The starting design was a nanobody set against a Rieske (2Fe-2S) protein from Streptomycetaceae, with all three CDRs and part of the framework lying across a patch of strands and loops.

Target sequence: MTDPQWARVAELAEFGRRGKKLVTVGSERIALFAHGGEVFAFQDACVHKDRPLSRGTLLNGRVVCPGHQWAFDLRTGQAEDRAECQPTYPVRVEDGQVWVLVRQPAASASASSASAAPSALPAADLVQE

Starting nanobody: EVQLQESGGGLVQAGGSLRLSCAASGRTSNIKIVGWFRQAPGKEREFVAEISWHGDRTYYADSVKGRFTISRDNAKNTVYLQMNSLKPEDTAVYYCAAFATGIGGVEYWGQGTQVTVSS

Computed backbone of the complex, before any changes:
Amino acid sequence: MTDPQWARVAELAEFGRRGKKLVTVGSERIALFAHGGEVFAFQDACVHKDRPLSRGTLLNGRVVCPGHQWAFDLRTGQAEDRAECQPTYPVRVEDGQVWVLVRQPAASASASSASAAPSALPAADLVQE
Amino acid sequence: EVQLQESGGGLVQAGGSLRLSCAASGRTSNIKIVGWFRQAPGKEREFVAEISWHGDRTYYADSVKGRFTISRDNAKNTVYLQMNSLKPEDTAVYYCAAFATGIGGVEYWGQGTQVTVSS
Repeated sequence: MTDPQWARVAELAEFGRRGKKLVTVGSERIALFAHGGEVFAFQDACVHKDRPLSRGTLLNGRVVCPGHQWAFDLRTGQAEDRAECQPTYPVRVEDGQVWVLVRQPAASASASSASAAPSALPAADLVQE
Repeated sequence: EVQLQESGGGLVQAGGSLRLSCAASGRTSNIKIVGWFRQAPGKEREFVAEISWHGDRTYYADSVKGRFTISRDNAKNTVYLQMNSLKPEDTAVYYCAAFATGIGGVEYWGQGTQVTVSS
């Protein structure tokens, strides 16, 4: 298991009218959804029955799984009327590029600490590149 | 914007325990993950543990598995790191970090809290 790192996964323009994409980073399959000028990222395998959430339906701020139609809050991943929560990922949109915070396999881990803040002290400093 | 305030650091003997707290305030609705990182003198900052802001997904660095537990109290917007069986090599400044969805400014960091483990 490695440190989480930001990975560029798509251009914002790629979403077009469909508003959904499946991307893969290492072994992570990630469903992306564009809605309301924002991009959201989910583990593609639905927590209920592993159906691909990327083939689901966006409806009223929810993603509806194509299998047994569990609905997940787009912002939080919380399953409607259930205790379960679909795993989500932080998303950054910068210069028309979509970045997702993911983990990399240890053998391919870079020495660069893209997800790490600068060395301590001014705590509010954020890496924006 | 999100502010993070760490507490709970201090001096402890090897084998002892400490609990760190990270209280989040501000616009917390876009937070996806809160994590703990540490930096020992002369070393690069390293990942310790993380927890999803919603749900119960956790991850730990191999060096702390079985000894450290990350948890969350939703009512207080606070994430905890319970550190048991502490070793001198756990000595470091511990930082809380929040990773959110957004455009620019999506990582927020606390100012750090010192943990010192004496042998």

Every structure and outcome here is a model prediction rather than an experimental result. Numbering runs sequentially along each chain, not by an antibody scheme.

In CDR3, Gly102 made backbone hydrogen bonds with the target's Val91 and Val93. Binder residues Lys32, Ile33 and Phe99 gathered around target Pro90, while Val106 and Glu107 met target Trp6. Framework Glu50 formed a salt bridge with target Arg103.

## Variant 1: His54→Tyr

His54 in CDR2 rested against target Thr76. Taken on its own, His54→Tyr appeared to favor binding greatly in the prediction, and this variant became the current lead.

Tyrosine kept the Thr76 contact. Elsewhere, binder Gly104 gained a backbone hydrogen bond with target Val93, Asn30 lost its bond to target Arg75, and Glu107 stopped packing against target Trp6 but stayed hydrogen-bonded to it. The larger ring may cover the Thr76 loop better, though the contacts hardly explain so large a gain.

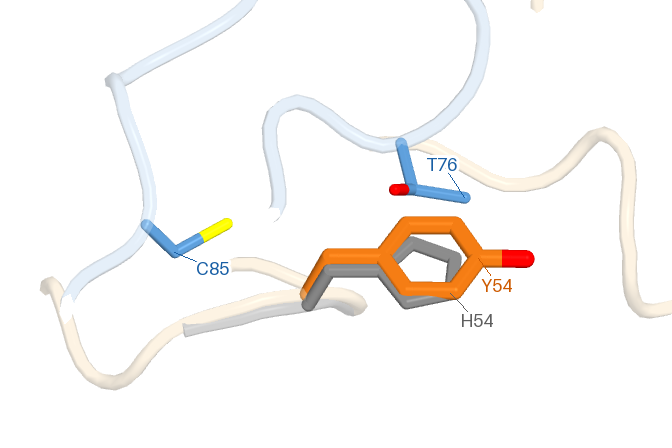
His54→Tyr beside target Thr76 and Cys85, with the old side chain gray, the new one orange and target residues blue. Dashes in these pictures mark polar contacts in a single prediction; some don't hold up in repeat predictions, and the text doesn't count them.

## Variant 2: Lys32→Asn

Lys32 in CDR1 hydrogen-bonded to the target's Arg75 backbone and lay against Tyr89 and Pro90. The Lys32→Asn variant lost much of its predicted affinity and was dropped.

The nanobody adopted a different pose, with Asn32 bonding to target Thr57, Gln69 and the Val64 backbone. In this background, lysine's reach may have helped hold the orientation.

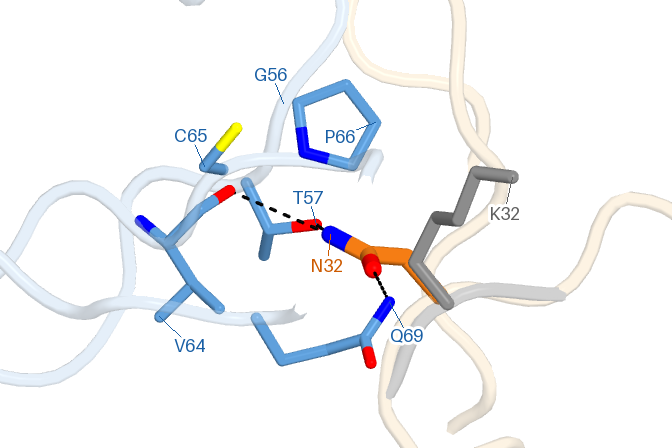
Lys32→Asn near target Thr57, Val64 and Gln69, with the old binder laid onto the new pose.

## Variant 3: Gly55→Asp, Tyr59→Leu, Ala100→Asp

In CDR2, Gly55 grazed target Cys85, and Tyr59 leaned on target Met1 and Arg103. CDR3's Ala100 brushed target Trp6, Pro90 and Val91. Relative to the current lead, these substitutions made the modelled interaction far weaker.

No reliable pose emerged. A carboxylate at position 100 could be costly among nonpolar groups, but that change was not isolated.

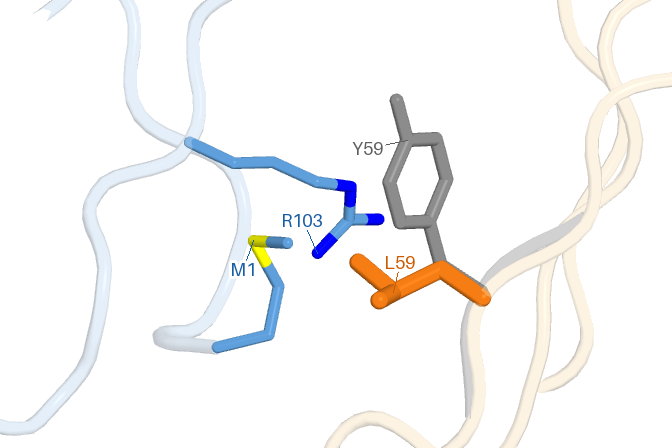
Tyr59→Leu overlaid on the earlier pose, with target Met1 and Arg103.

## Variant 4: Tyr54→His, Phe99→Tyr, Ile103→Pro

Tyr54 touched target Thr76. In CDR3, Phe99 sat on target Pro90 and Leu101, and Ile103 skimmed target Gly37 and Val93. Versus the current lead, this variant was predicted to be a much weaker binder.

Its placement was uncertain. Undoing the helpful Tyr54 probably contributed, leaving the other two substitutions hard to judge.

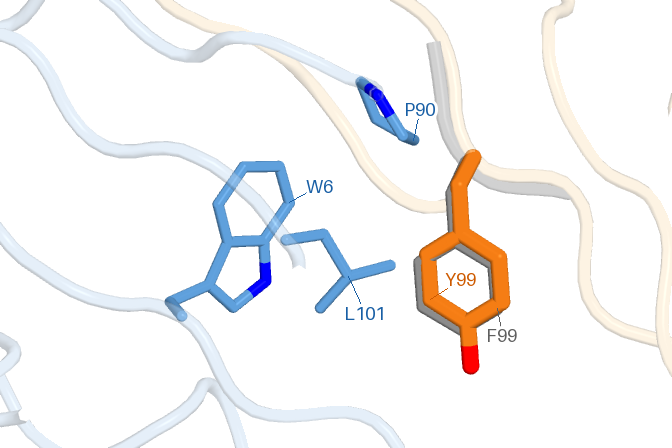
Phe99→Tyr overlaid on the earlier pose, with target Trp6, Pro90 and Leu101.

## Variant 5: Gly102→Ala

Gly102 paired its backbone with target Val91 and Val93. By itself, Gly102→Ala was predicted to disfavor binding strongly.

The nanobody no longer settled into a clear position. Close strand pairing may leave no room for even a methyl group, or may require backbone angles that suit glycine.

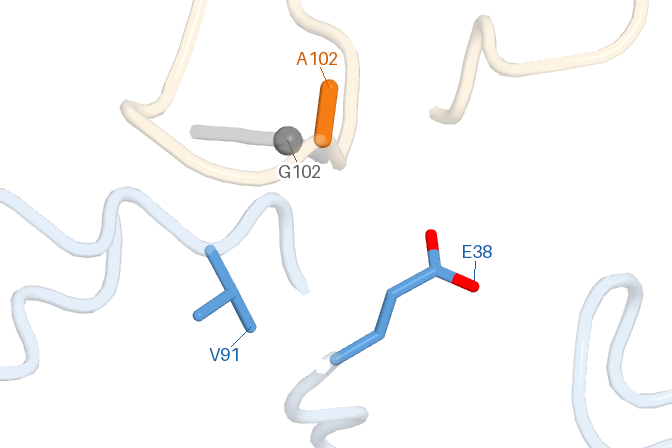
Gly102→Ala beside target Glu38 and Val91.

## Variant 6: Tyr54→His, Gly102→Arg, Val106→Ala

Tyr54 met target Thr76, Gly102 paired with the target strand, and CDR3's Val106 lay against target Trp6 and Arg92. The variant's computed affinity fell sharply.

There was no dependable pose to inspect. Arginine probably shared alanine's difficulty at position 102, although losing tyrosine and trimming valine could also have hurt.

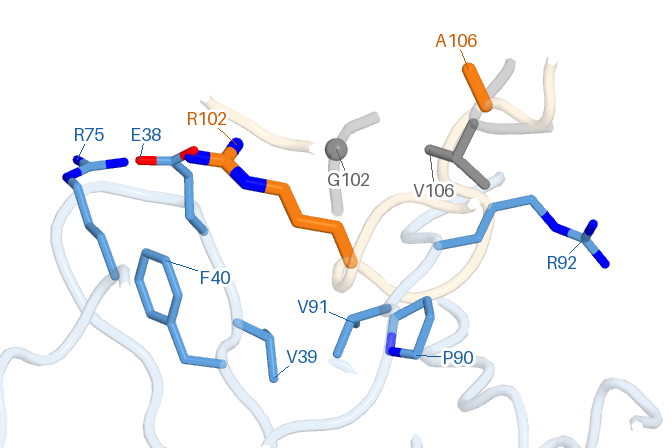
Gly102→Arg and Val106→Ala overlaid on the earlier pose, near target Phe40, Val91 and Arg92.

## Variant 7: Lys32→Leu, Arg57→Tyr, Gly102→Ser

Lys32 bonded to the target's Arg75 backbone, CDR2's Arg57 rested on target Pro87, and Gly102 held target Val91 and Val93. Compared with the current lead, the trio made the predicted interaction much weaker.

The binding mode was unresolved. That again fits a need for glycine at 102, without clearing the other substitutions.

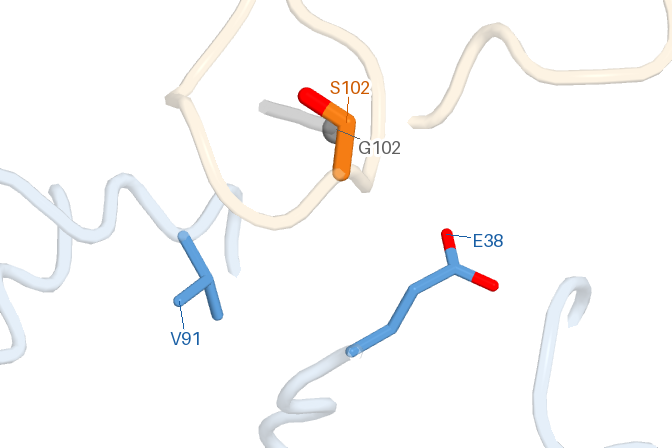
Gly102→Ser beside target Glu38 and Val91.

## Variant 8: Ile33→Leu, Tyr59→His, Gly104→Thr

CDR1's Ile33 contacted target Pro90, Tyr59 lay against target Met1 and Arg103, and Gly104 bonded to target Val93. This variant was expected to be a weaker binder than the current lead, which stayed in place.

Leu33 only grazed target Pro90 and Leu101, and Thr104 made no lasting contact. His59 lost target Met1 but kept Arg103, adding a hydrogen bond to it. Looser packing and the missing backbone bond plausibly outweighed that addition.

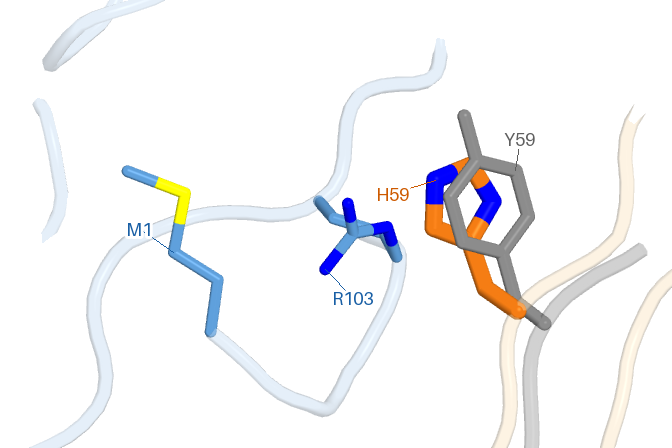
Tyr59→His beside target Met1 and Arg103.

## Variant 9: Ala100→Val, Gly104→Met, Glu107→Phe

Within CDR3, Ala100 lightly touched target Trp6, Pro90 and Val91, Gly104 bonded to target Val93, and Glu107 to target Trp6. Together, the substitutions appeared to disfavor modelled binding heavily.

No convincing complex formed. All three added nonpolar bulk, which may have crowded the loop.

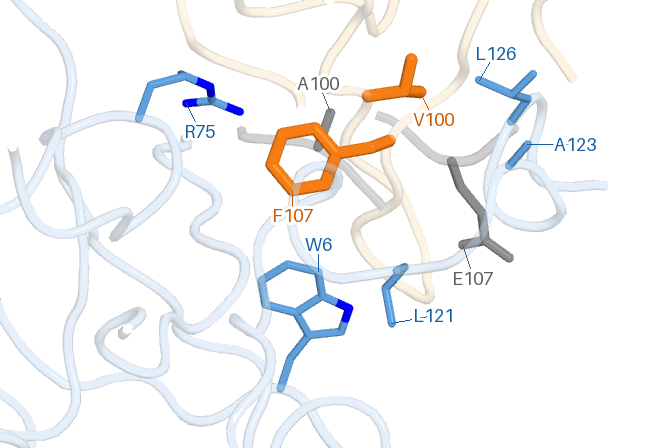
Glu107→Phe and Ala100→Val near target Trp6, Arg75 and Ala123.

## Variant 10: Tyr54→Arg

Tyr54's ring lay against target Thr76. The Tyr54→Arg variant suffered a large loss of predicted affinity.

It could not be placed reliably. Since histidine also fared worse here, this loop surface seems to prefer a large neutral ring to a smaller ring or a flexible cation.

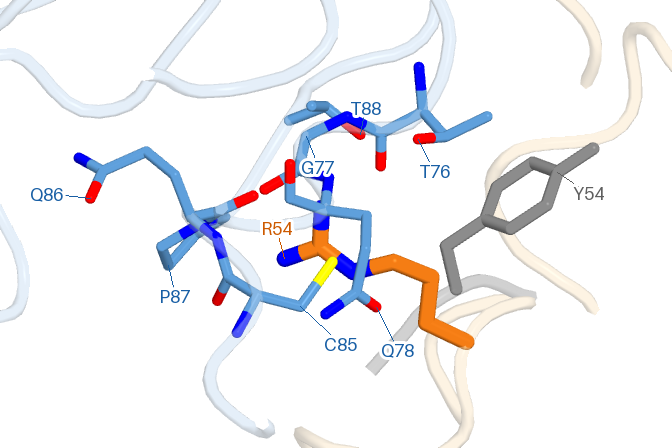
Tyr54→Arg overlaid on the earlier pose, near target Thr76, Gln78 and Cys85.

## Variant 11: Glu107→Tyr

Glu107 hydrogen-bonded to target Trp6. Relative to the current lead, Glu107→Tyr made the computed interaction far weaker.

The pose became uncertain. A carboxylate is a good acceptor for the indole NH, and a bulky ring probably could not replace it, consistent with the variant carrying Phe107.

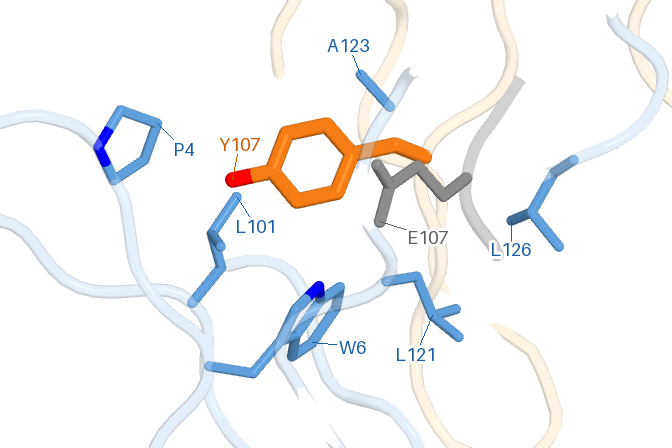
Glu107→Tyr overlaid on the earlier pose, near target Pro4, Trp6 and Leu101.

## Variant 12: Thr101→Tyr, Gly104→Ser, Val106→Asp

CDR3's Thr101 nestled against target Val91 and bonded to its backbone. Gly104 bonded to target Val93, and Val106 touched target Trp6 and Arg92. Versus the current lead, this was predicted to be by far the weaker binder.

No trustworthy contacts could be read. Tyrosine might not fit threonine's niche, and aspartate would offer little packing, but neither was tested alone.

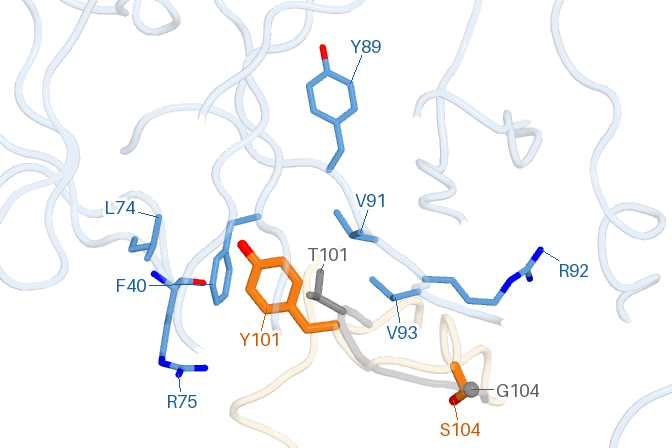
Thr101→Tyr and Gly104→Ser overlaid on the earlier pose, near target Phe40, Val91 and Val93.

## Variant 13: Ile33→Val, Ala100→Arg, Gly102→Leu

Ile33 sat on target Pro90, Ala100 brushed that same proline, and Gly102 paired with the adjoining target strand. As a set, these substitutions were predicted to disfavor binding severely.

The nanobody found no definite position, as with every other Gly102 replacement. Disrupted strand pairing is one plausible cause.

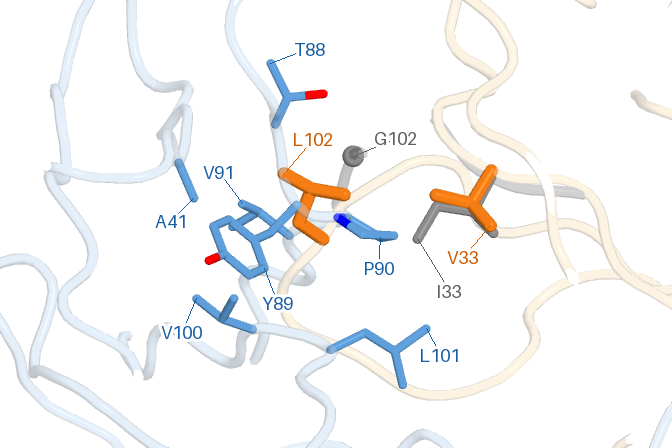
Gly102→Leu and Ile33→Val overlaid on the earlier pose, near target Tyr89, Pro90 and Val91.

## Variant 14: Phe99→Glu

Phe99 covered target Pro90 and Leu101. The Phe99→Glu variant lost a great deal of modelled affinity.

No clear pose remained. Glutamate likely sacrificed hydrophobic packing while bringing a charge onto a nonpolar patch.

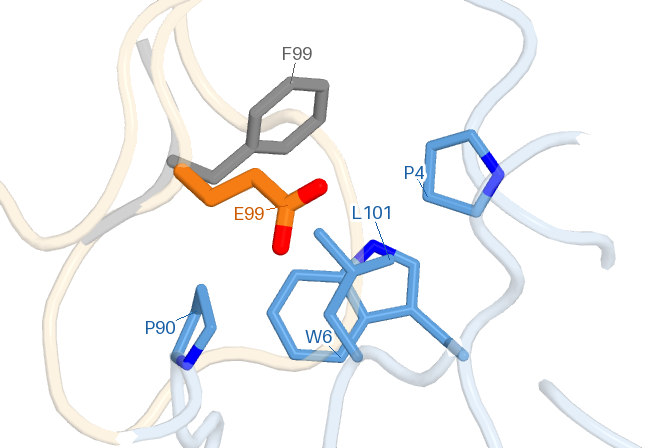
Phe99→Glu overlaid on the earlier pose, near target Trp6, Pro90 and Leu101.

## Variant 15: Lys32→Asn, Ile103→Arg, Gly105→Pro

Lys32 contacted target Arg75, Tyr89 and Pro90. In CDR3, Ile103 skimmed target Gly37 and Val93, while Gly105 had no consistent partner. Relative to the current lead, the combination made the predicted interaction stronger, so all three substitutions were carried forward alongside Tyr54.

The pose shifted. Asn32 hydrogen-bonded to target Thr88 while staying against Tyr89 and Pro90. The binder's new Arg103 lay against target Gly37 and bonded to its backbone, whereas Pro105 still had no steady contact. Binder Asn30 regained its bond to target Arg75, and Tyr59 traded target Met1 for Thr2. Framework Phe47 left target Arg103, and Gly104 lost its bond to target Val93.

Lys32→Asn alone had been very damaging, so context mattered. Arginine may have added an anchor and proline may have stiffened CDR3, but neither can be credited individually.

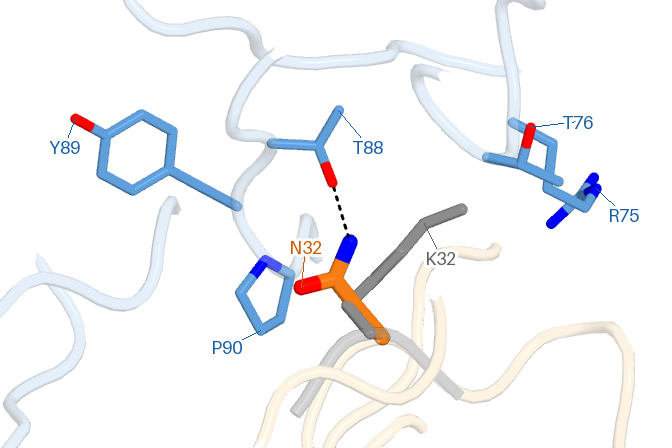
Lys32→Asn near target Arg75, Thr88, Tyr89 and Pro90.

## Variant 16: Ile33→Val, Tyr54→Pro, Arg57→Ala

These binder residues rested on target Pro90, Thr76 and Pro87, respectively. Versus the new current lead, the variant was expected to bind far more weakly.

Its position was poorly defined. Shrinking all three side chains probably removed packing, and proline may have distorted CDR2.

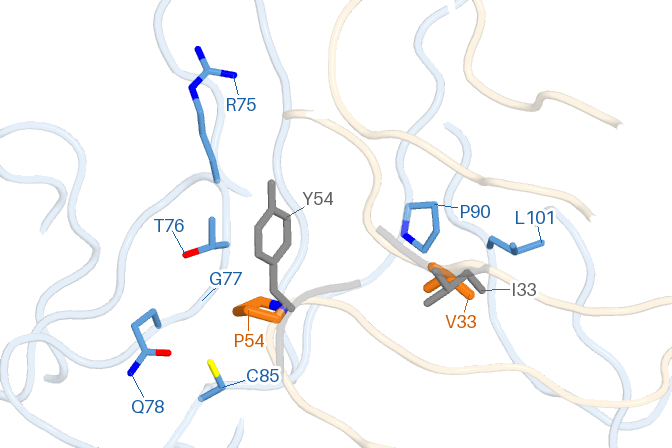
Tyr54→Pro and Ile33→Val near target Thr76, Cys85 and Pro90.

## The resulting design

The overall best was variant 15, carrying Lys32→Asn, His54→Tyr, Ile103→Arg and Gly105→Pro. It was predicted to bind far better than the starting design, with a confidently modelled interface.

Final sequence: EVQLQESGGGLVQAGGSLRLSCAASGRTSNINIVGWFRQAPGKEREFVAEISWYGDRTYYADSVKGRFTISRDNAKNTVYLQMNSLKPEDTAVYYCAAFATGRGPVEYWGQGTQVTVSS

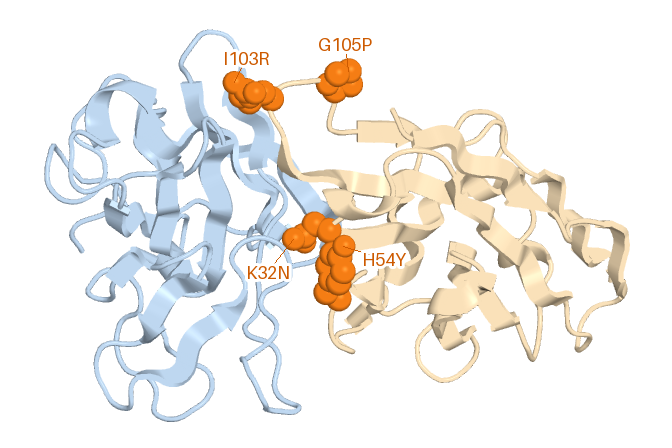
The final complex, with the target pale blue, the binder pale orange and side chains differing from the start as orange spheres.

For this target, the predictions favored a CDR3 that pairs with the Val91–Val93 strand through Gly102, with the small, hydrogen-bonding Thr101 beside it. They also favored hydrophobic Phe99 and Ile33 over target Pro90, Tyr54 against target Thr76, and Glu107 and Val106 at target Trp6. Single substitutions supported binder positions 54, 99, 102 and 107 most directly, while the Glu50 salt bridge persisted but was never tested.

The predictions favored Asn32 only in company with binder Arg103 and Pro105. They argued against replacing Gly102, putting a negative charge at 99, using histidine or arginine at 54, or placing an aromatic ring at 107.